Q: The target is a PfkB domain-containing carbohydrate kinase protein from Tessaracoccus defluvii: MGFVEPDGERTFVTSPGVEQTLTDADFGLIDWTGGDSLYVSGYDLLYPETGPAVAALLDRYRPATLLVDPGPLVAEVPADLLDRVLAVTDVLSLNERELRILGEDDTGGRLRLLDRLPETGAVVARVGAEGAWLHRRGRAPELIPSLPVTVVDSTGAGDAHAGALLAGLAGGLELPEAVRLANAAGALAVTRAGSATGPTSAELAAALG

The starting design is a 69-residue minibinder: SSEVTLEPVGPFVLVTIENDRDRFTHAFMSRDGSVRIASVTDNRVTLEFPDRTVTIYYRNGGKLIRIRR

The two are predicted to dock like this:
Amino acid sequence: MGFVEPDGERTFVTSPGVEQTLTDADFGLIDWTGGDSLYVSGYDLLYPETGPAVAALLDRYRPATLLVDPGPLVAEVPADLLDRVLAVTDVLSLNERELRILGEDDTGGRLRLLDRLPETGAVVARVGAEGAWLHRRGRAPELIPSLPVTVVDSTGAGDAHAGALLAGLAGGLELPEAVRLANAAGALAVTRAGSATGPTSAELAAALG
Amino acid sequence: SSEVTLEPVGPFVLVTIENDRDRFTHAFMSRDGSVRIASVTDNRVTLEFPDRTVTIYYRNGGKLIRIRR
């Protein structure tokens, strides 16, 4: 017998459609307004009940900002569903492996992937210790550096990055600044599996400018 | 029920949510560490910041985050 960890730690799991993921019922009768910022992971899009529920939500509700992180299984997301979500995605945040799965082999170069997003959409390509490349139509790619940290456990770095990025954008930060803070959050996450190391106060201050 | 841990670090609070089926951490900006847990269920956590509400929906690996100002 095995089990699956949401943070990417592997274990084989036999789960033949019995376990329920997020559905319309989990969203309830919440008054979804245009003032909300929304984060959706690719795991959501992959699950048989959650993917359609998210797509239906996005058909009837347009958040102020939609952030999508496709996750490591992006190749398994139904192509039609992925296309529908990308077409309304304001920021697509992903790592180099996921970018290559989507057909891009030069993280700091020109990305055709931008054509799948709205004209104002952006791609944030996370490159580990170097930080993240910010891609927008009509602009040169911009490398936004991260904090120098000793990596203890990279599990969850993407989730921490995404949460901070969404919060920064919801708070009205310009995209480069929001990415800078998200890089700092991701760096903090990779130092936390134990309390042996972490960024200094000086390192945090430098990341925040 | 889920366990929720809040750890202020610099301009962020790290939010770790864990139960039998889900475990993840997200970072949210909070310059002064002001945040409270408004509600916790097996599948939803609501956090109140001075300037916004964060709701995290999760179930068996599915996860969606809403921020309302």

How does it sit on the target?

A: Every structure and outcome here is predicted by a model, with no binding measured. The binder's seventh strand pairs with a target strand, Ile65 and Ile67 making backbone hydrogen bonds to target Tyr39 and Ser37. Its third strand lies along the target helix around Ala160, and its Phe12 rests against target Leu181, Ala185 and Leu188.

Q: What happens on changing the binder's glutamate 7 to glycine? Glu7 forms a salt bridge with target Arg192.

A: The design scores below the start and is set aside. Gly7 makes no lasting contact. The lost charge pair may be responsible, as may glycine's flexibility within a strand.

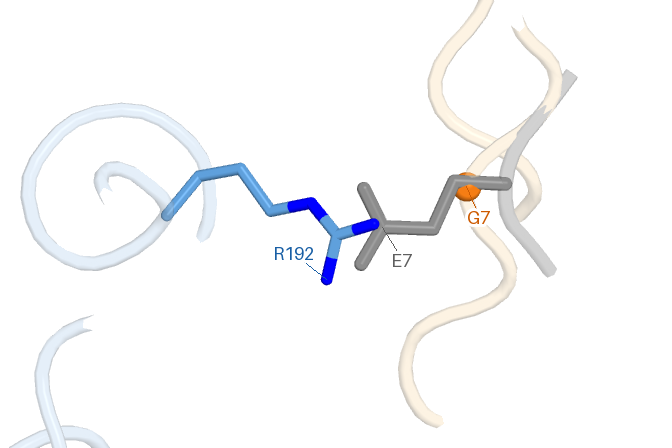
Glutamate 7 to glycine beside target Arg192, with the old side chain gray, the new residue orange and the target blue. Throughout, dashed lines are the polar contacts of just the one model drawn; the discussion ignores those that don't recur across predictions.

Q: What about leucine 14 to aspartate with aspartate 22 to asparagine? Leu14 grazes target Arg192, and Asp22 has no stable contact.

A: The calculation disfavors the pair. Asp14 gains a salt bridge to target Arg192 and Asn22 stays unengaged, but binder Lys63 loses its bridge to target Asp159. Losses elsewhere may outweigh the new pairing.

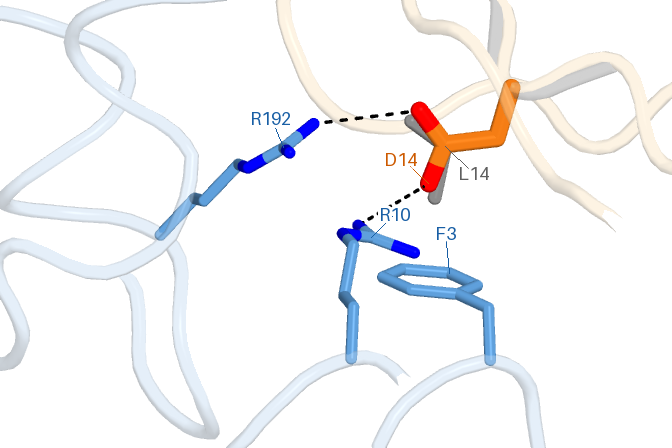
Leucine 14 to aspartate near target Phe3, Arg10 and Arg192, with the old binder overlaid on the new pose.

Q: And valine 4 to leucine with glycine 62 to serine? Val4 has no regular partner, while Gly62 brushes target Leu22, Asp44 and Tyr47.

A: This is expected to be a stronger binder, and both substitutions carry forward. Ser62 nestles against target Thr21, Leu22, Tyr47 and Thr50 and hydrogen-bonds to Leu22's backbone. That fit plausibly helps, though Leu4 could contribute without touching the target.

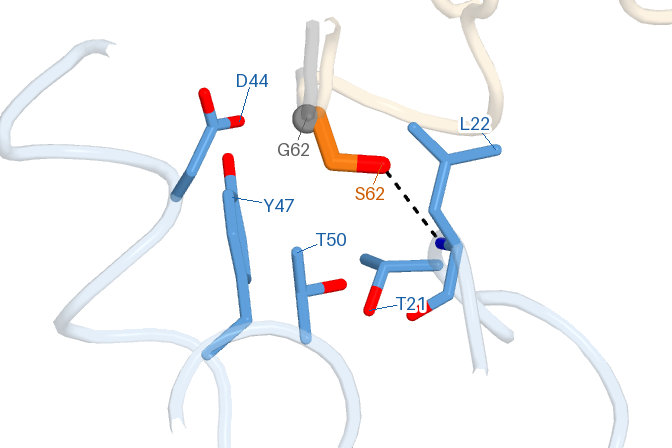
Glycine 62 to serine among target Thr21, Leu22, Asp44, Tyr47 and Thr50.

Q: How does histidine 26 to leucine fare? His26 lies against target Asp159 and Gly163, hydrogen-bonding to Asp159's backbone.

A: It scores above the best design so far and is kept. Leu26 still meets target Asp159, without the hydrogen bond, and binder Lys63 now rests against that aspartate too. Leucine may let its neighbors settle better, but the contacts offer no clear explanation.

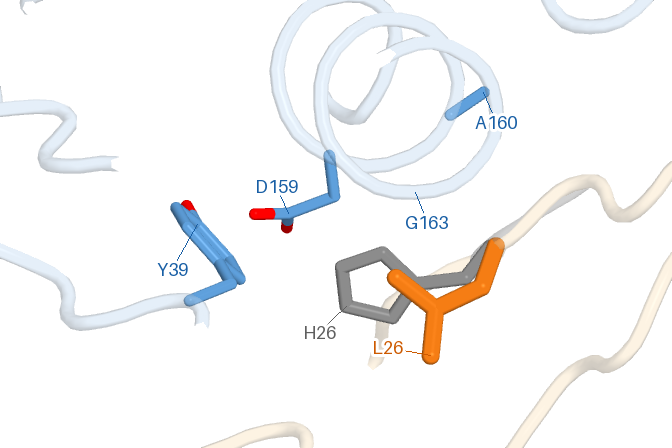
Histidine 26 to leucine near target Tyr39, Asp159, Ala160 and Gly163.

Q: What of valine 9 to proline, proline 11 to threonine and phenylalanine 12 to arginine? The old residues cover a largely nonpolar target patch including Leu181, Leu188 and Leu208.

A: The design is expected to be a much weaker binder. The pose shifts: Pro9 and Thr11 only skim target Ser201, Arg12 bonds to the backbone of target Gly198 and Pro199, and binder Glu7 loses its salt bridge. Charge probably suits the patch poorly, and proline may distort the strand.

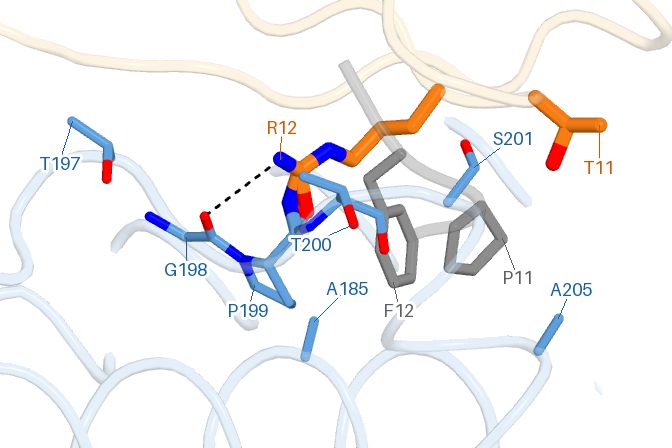
Phenylalanine 12 to arginine and proline 11 to threonine near target Ala185, Gly198, Pro199 and Ser201.

Q: And glutamate 7 to aspartate, arginine 52 to glycine and isoleucine 67 to leucine? Glu7 pairs with target Arg192, Arg52 grazes target Ala167, and Ile67 contacts target Ser37, Leu166, Ala167 and Ala170.

A: The calculation strongly disfavors them. No reliable pose emerges, so contacts cannot say why. All three replacements generally suit strands less well, which might unsettle the fold.

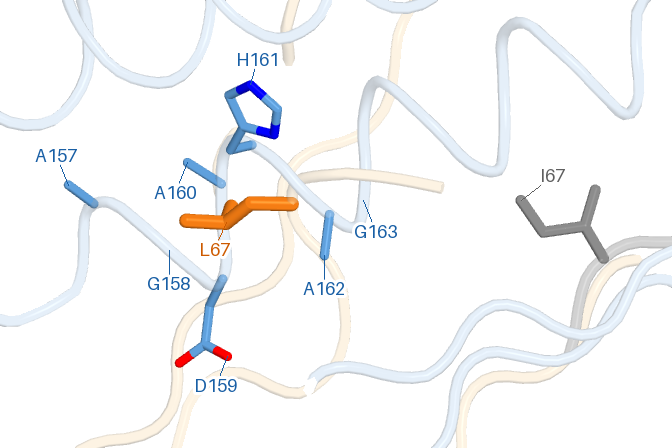
Isoleucine 67 to leucine, overlaid on the earlier pose, with target Ala157 through Gly163.

Q: What about threonine 25 to valine, serine 30 to aspartate and arginine 52 to methionine? Thr25 shares a backbone hydrogen bond with target Ala160, Ser30 is unengaged, and Arg52 just reaches target Ala167.

A: The calculation favors this design, and all three are retained. Met52 settles against target Ala167, Val25 lightly touches target residues including Ala189, and Asp30 stays free. Better nonpolar fit may offset some lost polar bonds, though no substitution can be singled out.

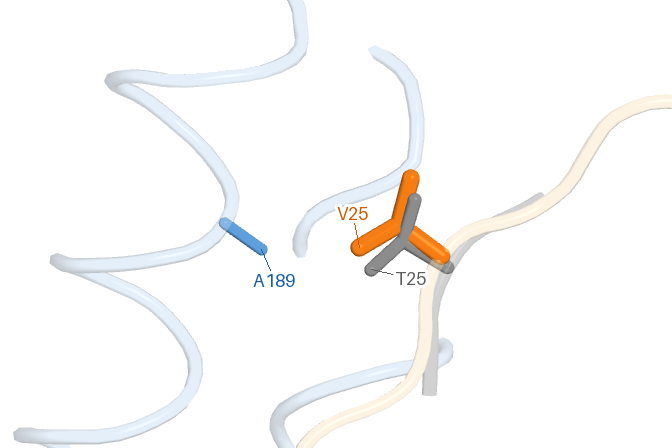
Threonine 25 to valine beside target Ala189.

Q: Binder Tyr57 leans on target Leu22 and Ile30. What does tyrosine 57 to valine do?

A: It scores about level with the best design so far, so tyrosine stays. Val57 reaches the same two residues, suggesting that a smaller nonpolar side chain suffices.

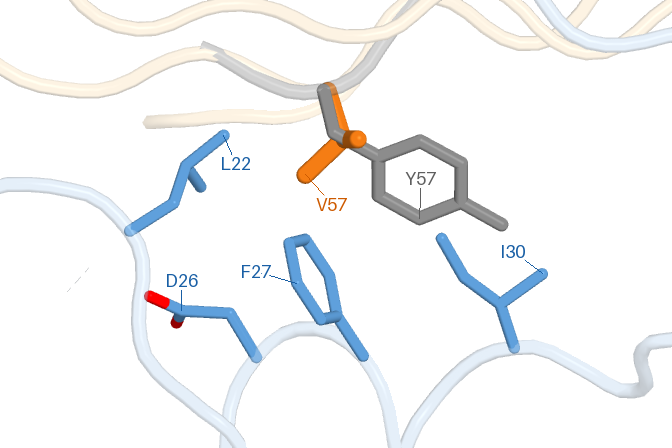
Tyrosine 57 to valine near target Leu22, Asp26, Phe27 and Ile30.

Q: And phenylalanine 12 to histidine, lysine 63 to arginine and leucine 64 to isoleucine? Phe12 covers the nonpolar patch, Lys63 bonds to target Asp44 and Asp159, and Leu64 touches target Phe27 and Val40.

A: Predicted binding hardly changes, and none is kept. His12 retains only target Leu188, Arg63 preserves both bonds, and Ile64 meets target Phe27 and Leu38. Phenylalanine's broad coverage appears dispensable in this combination.

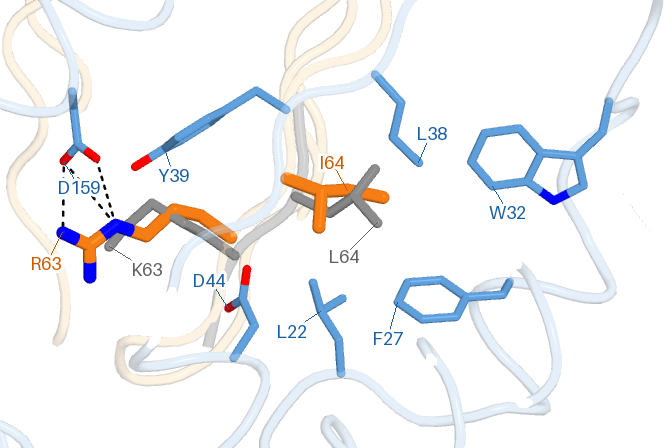
Leucine 64 to isoleucine and lysine 63 to arginine near target Phe27, Leu38, Asp44 and Asp159.

Q: From those same contacts, what about lysine 63 to aspartate with leucine 64 to alanine?

A: The calculation has no real preference, so neither carries forward. Asp63 keeps the backbone bond to target Asp44 despite like charges there and at target Asp159, while Ala64 still touches target Phe27. The salt bridge seems unnecessary.

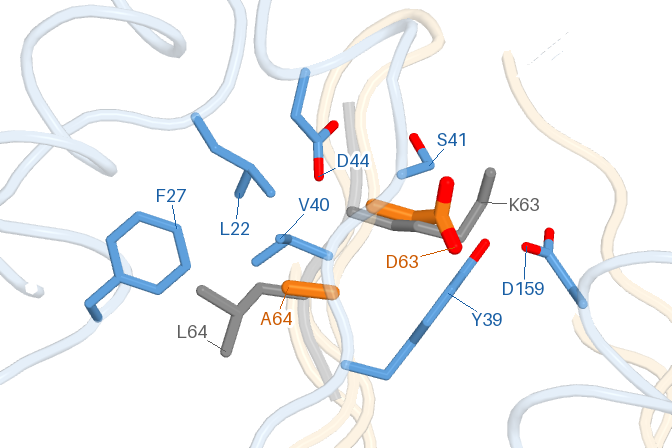
Leucine 64 to alanine and lysine 63 to aspartate near target Phe27, Val40, Asp44 and Asp159.

Q: How about valine 9 to glutamate with glycine 10 to arginine? Val9 rests on target Leu188, and Gly10 skims target Ser201.

A: The design scores much the same and is not adopted. Glu9 keeps target Leu188 and bridges to target Arg192, while Arg10 makes only glancing contact. An exposed salt bridge may gain little over interacting with water.

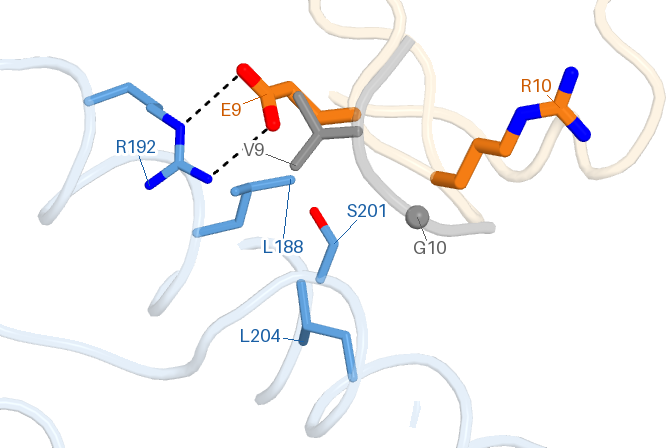
Valine 9 to glutamate and glycine 10 to arginine near target Leu188, Arg192, Ser201 and Leu204.

Q: Binder Arg21 lies against target Glu19, forming a salt bridge. What follows from arginine 21 to methionine?

A: Binding is expected to be similar, and arginine remains. Met21 keeps the contact without the charge, so this bridge probably adds little.

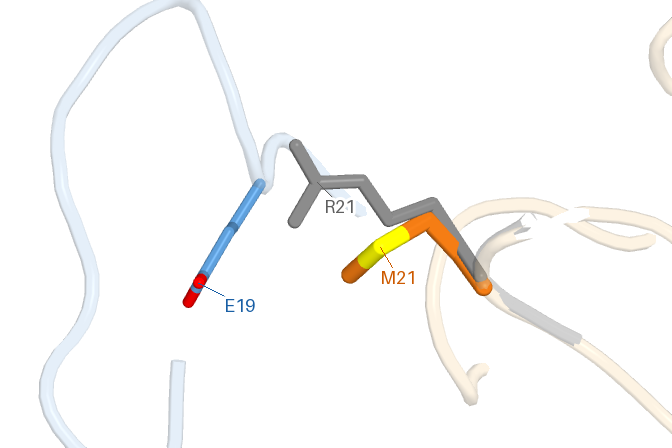
Arginine 21 to methionine beside target Glu19.

Q: And lysine 63 to arginine with arginine 69 to tyrosine? Lys63 bonds to target Asp44 and Asp159; Arg69 touches target Ala170 and Gly171, hydrogen-bonding to Ala170's backbone.

A: This roughly ties with the best design so far, which stands. Arg63 maintains both bonds, and Tyr69 keeps both neighbors without the hydrogen bond, which looks optional.

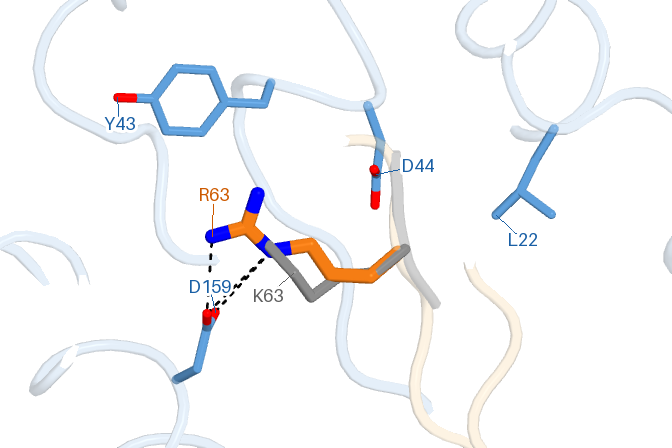
Lysine 63 to arginine near target Leu22, Tyr43, Asp44 and Asp159.

Q: What of phenylalanine 28 to leucine, leucine 64 to glutamate and arginine 69 to leucine? Their respective target partners are Gly163 and Ala167, Phe27 and Val40, and Ala170 and Gly171.

A: The design scores far below the best so far. Leu28 scarcely reaches the helix, Glu64 keeps its partners but sits near negatively charged target Asp44, and Leu69 loses the hydrogen bond. Repulsion and looser packing could both contribute.

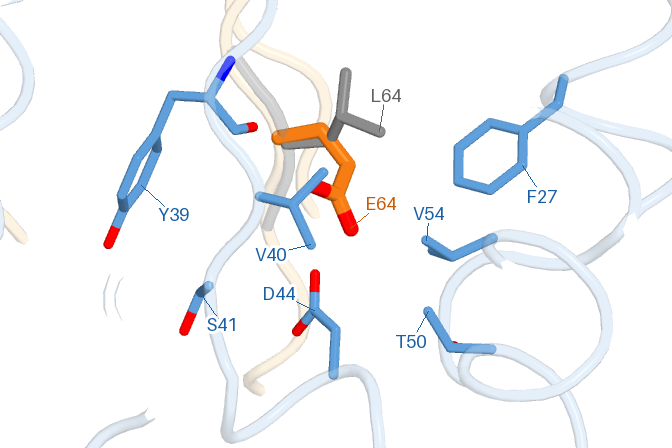
Leucine 64 to glutamate near target Phe27, Val40 and Asp44.

Q: What does leucine 64 to lysine do alone, in that spot against target Phe27 and Val40?

A: It scores about the same, so leucine stays. Lys64 touches target Phe27 and forms a salt bridge with target Asp44, which may explain why positive charge is tolerated.

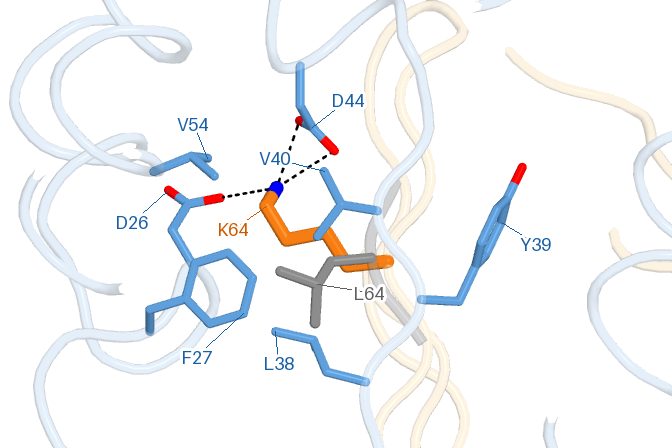
Leucine 64 to lysine near target Phe27, Val40 and Asp44.

Q: And lysine 63 to tryptophan, leucine 64 to glutamate and arginine 68 to isoleucine? Lys63 pairs with target Asp159, Leu64 meets target Phe27 and Val40, and Arg68 bonds to target Asp31 and Asp36.

A: This is expected to be a far weaker binder. Without a trustworthy pose, the reason is uncertain, but removing two positive charges and adding a negative one may suit this acidic surface poorly.

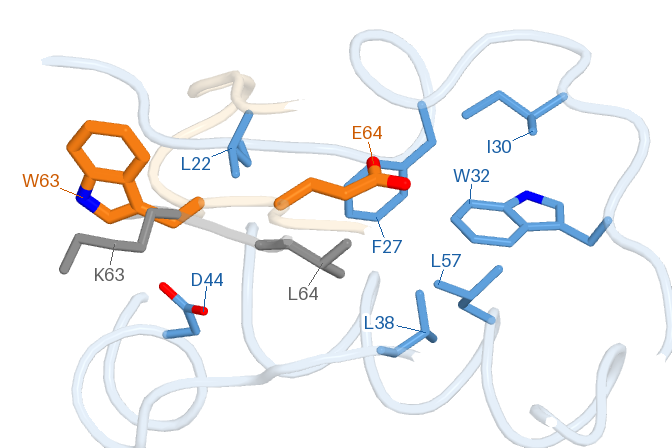
Lysine 63 to tryptophan and leucine 64 to glutamate, overlaid on the earlier pose near target Leu22, Phe27 and Asp44.

Q: What about proline 11 to tyrosine with leucine 26 to phenylalanine? Pro11 touches target Leu204 and Leu208, and Leu26 touches target Asp159.

A: The calculation rates it about equal, and neither is kept. Tyr11 loses steady contact, while Phe26 stays on target Asp159. Gains elsewhere, including a backbone bond from binder Ala27 to target Ala164, may compensate.

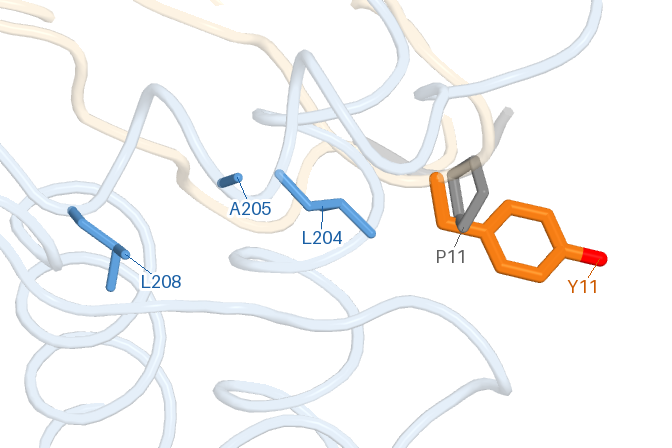
Proline 11 to tyrosine near target Leu204, Ala205 and Leu208.

Q: Which design is best overall?

A: It combines valine 4 to leucine, threonine 25 to valine, histidine 26 to leucine, serine 30 to aspartate, arginine 52 to methionine and glycine 62 to serine. It scores far above the start, with a confidently predicted interface.

Its sequence is: SSELTLEPVGPFVLVTIENDRDRFVLAFMDRDGSVRIASVTDNRVTLEFPDMTVTIYYRNGSKLIRIRR

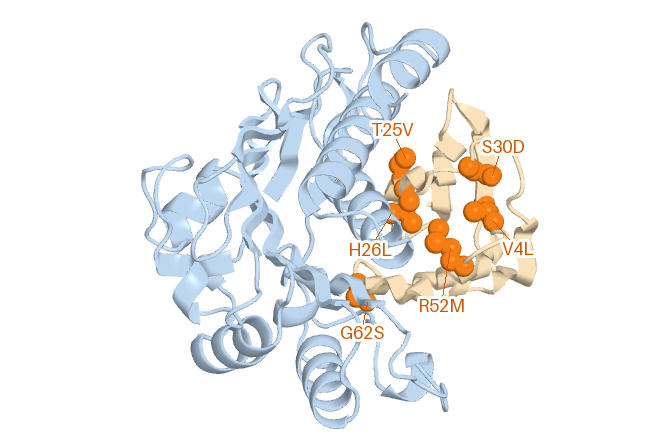
The final complex, with the target pale blue, the binder pale orange and side chains differing from the start as orange spheres.

Q: What does this target want from a binder?

A: The predictions favor a strand pairing with target Ser37 and Tyr39 through binder Ile67 and Ile65, alongside nonpolar side chains such as Phe12, Leu26, Phe28 and Met52 against the target's helices. Single substitutions support glutamate at binder position 7, facing target Arg192, and leucine over histidine at 26. A small hydrogen-bonding residue at 62 and nonpolar ones at 25 and 52 appear useful, though only within combinations.

Binder positions 21, 57 and 63 seem flexible, and extra salt bridges bring no evident gain. Position 64 accepts leucine, isoleucine, alanine or lysine, whereas both designs with glutamate there are strongly disfavored. With the caution that these changes come in groups, the predictions argue against that glutamate, arginine at 12, and proline or glycine newly placed in strands.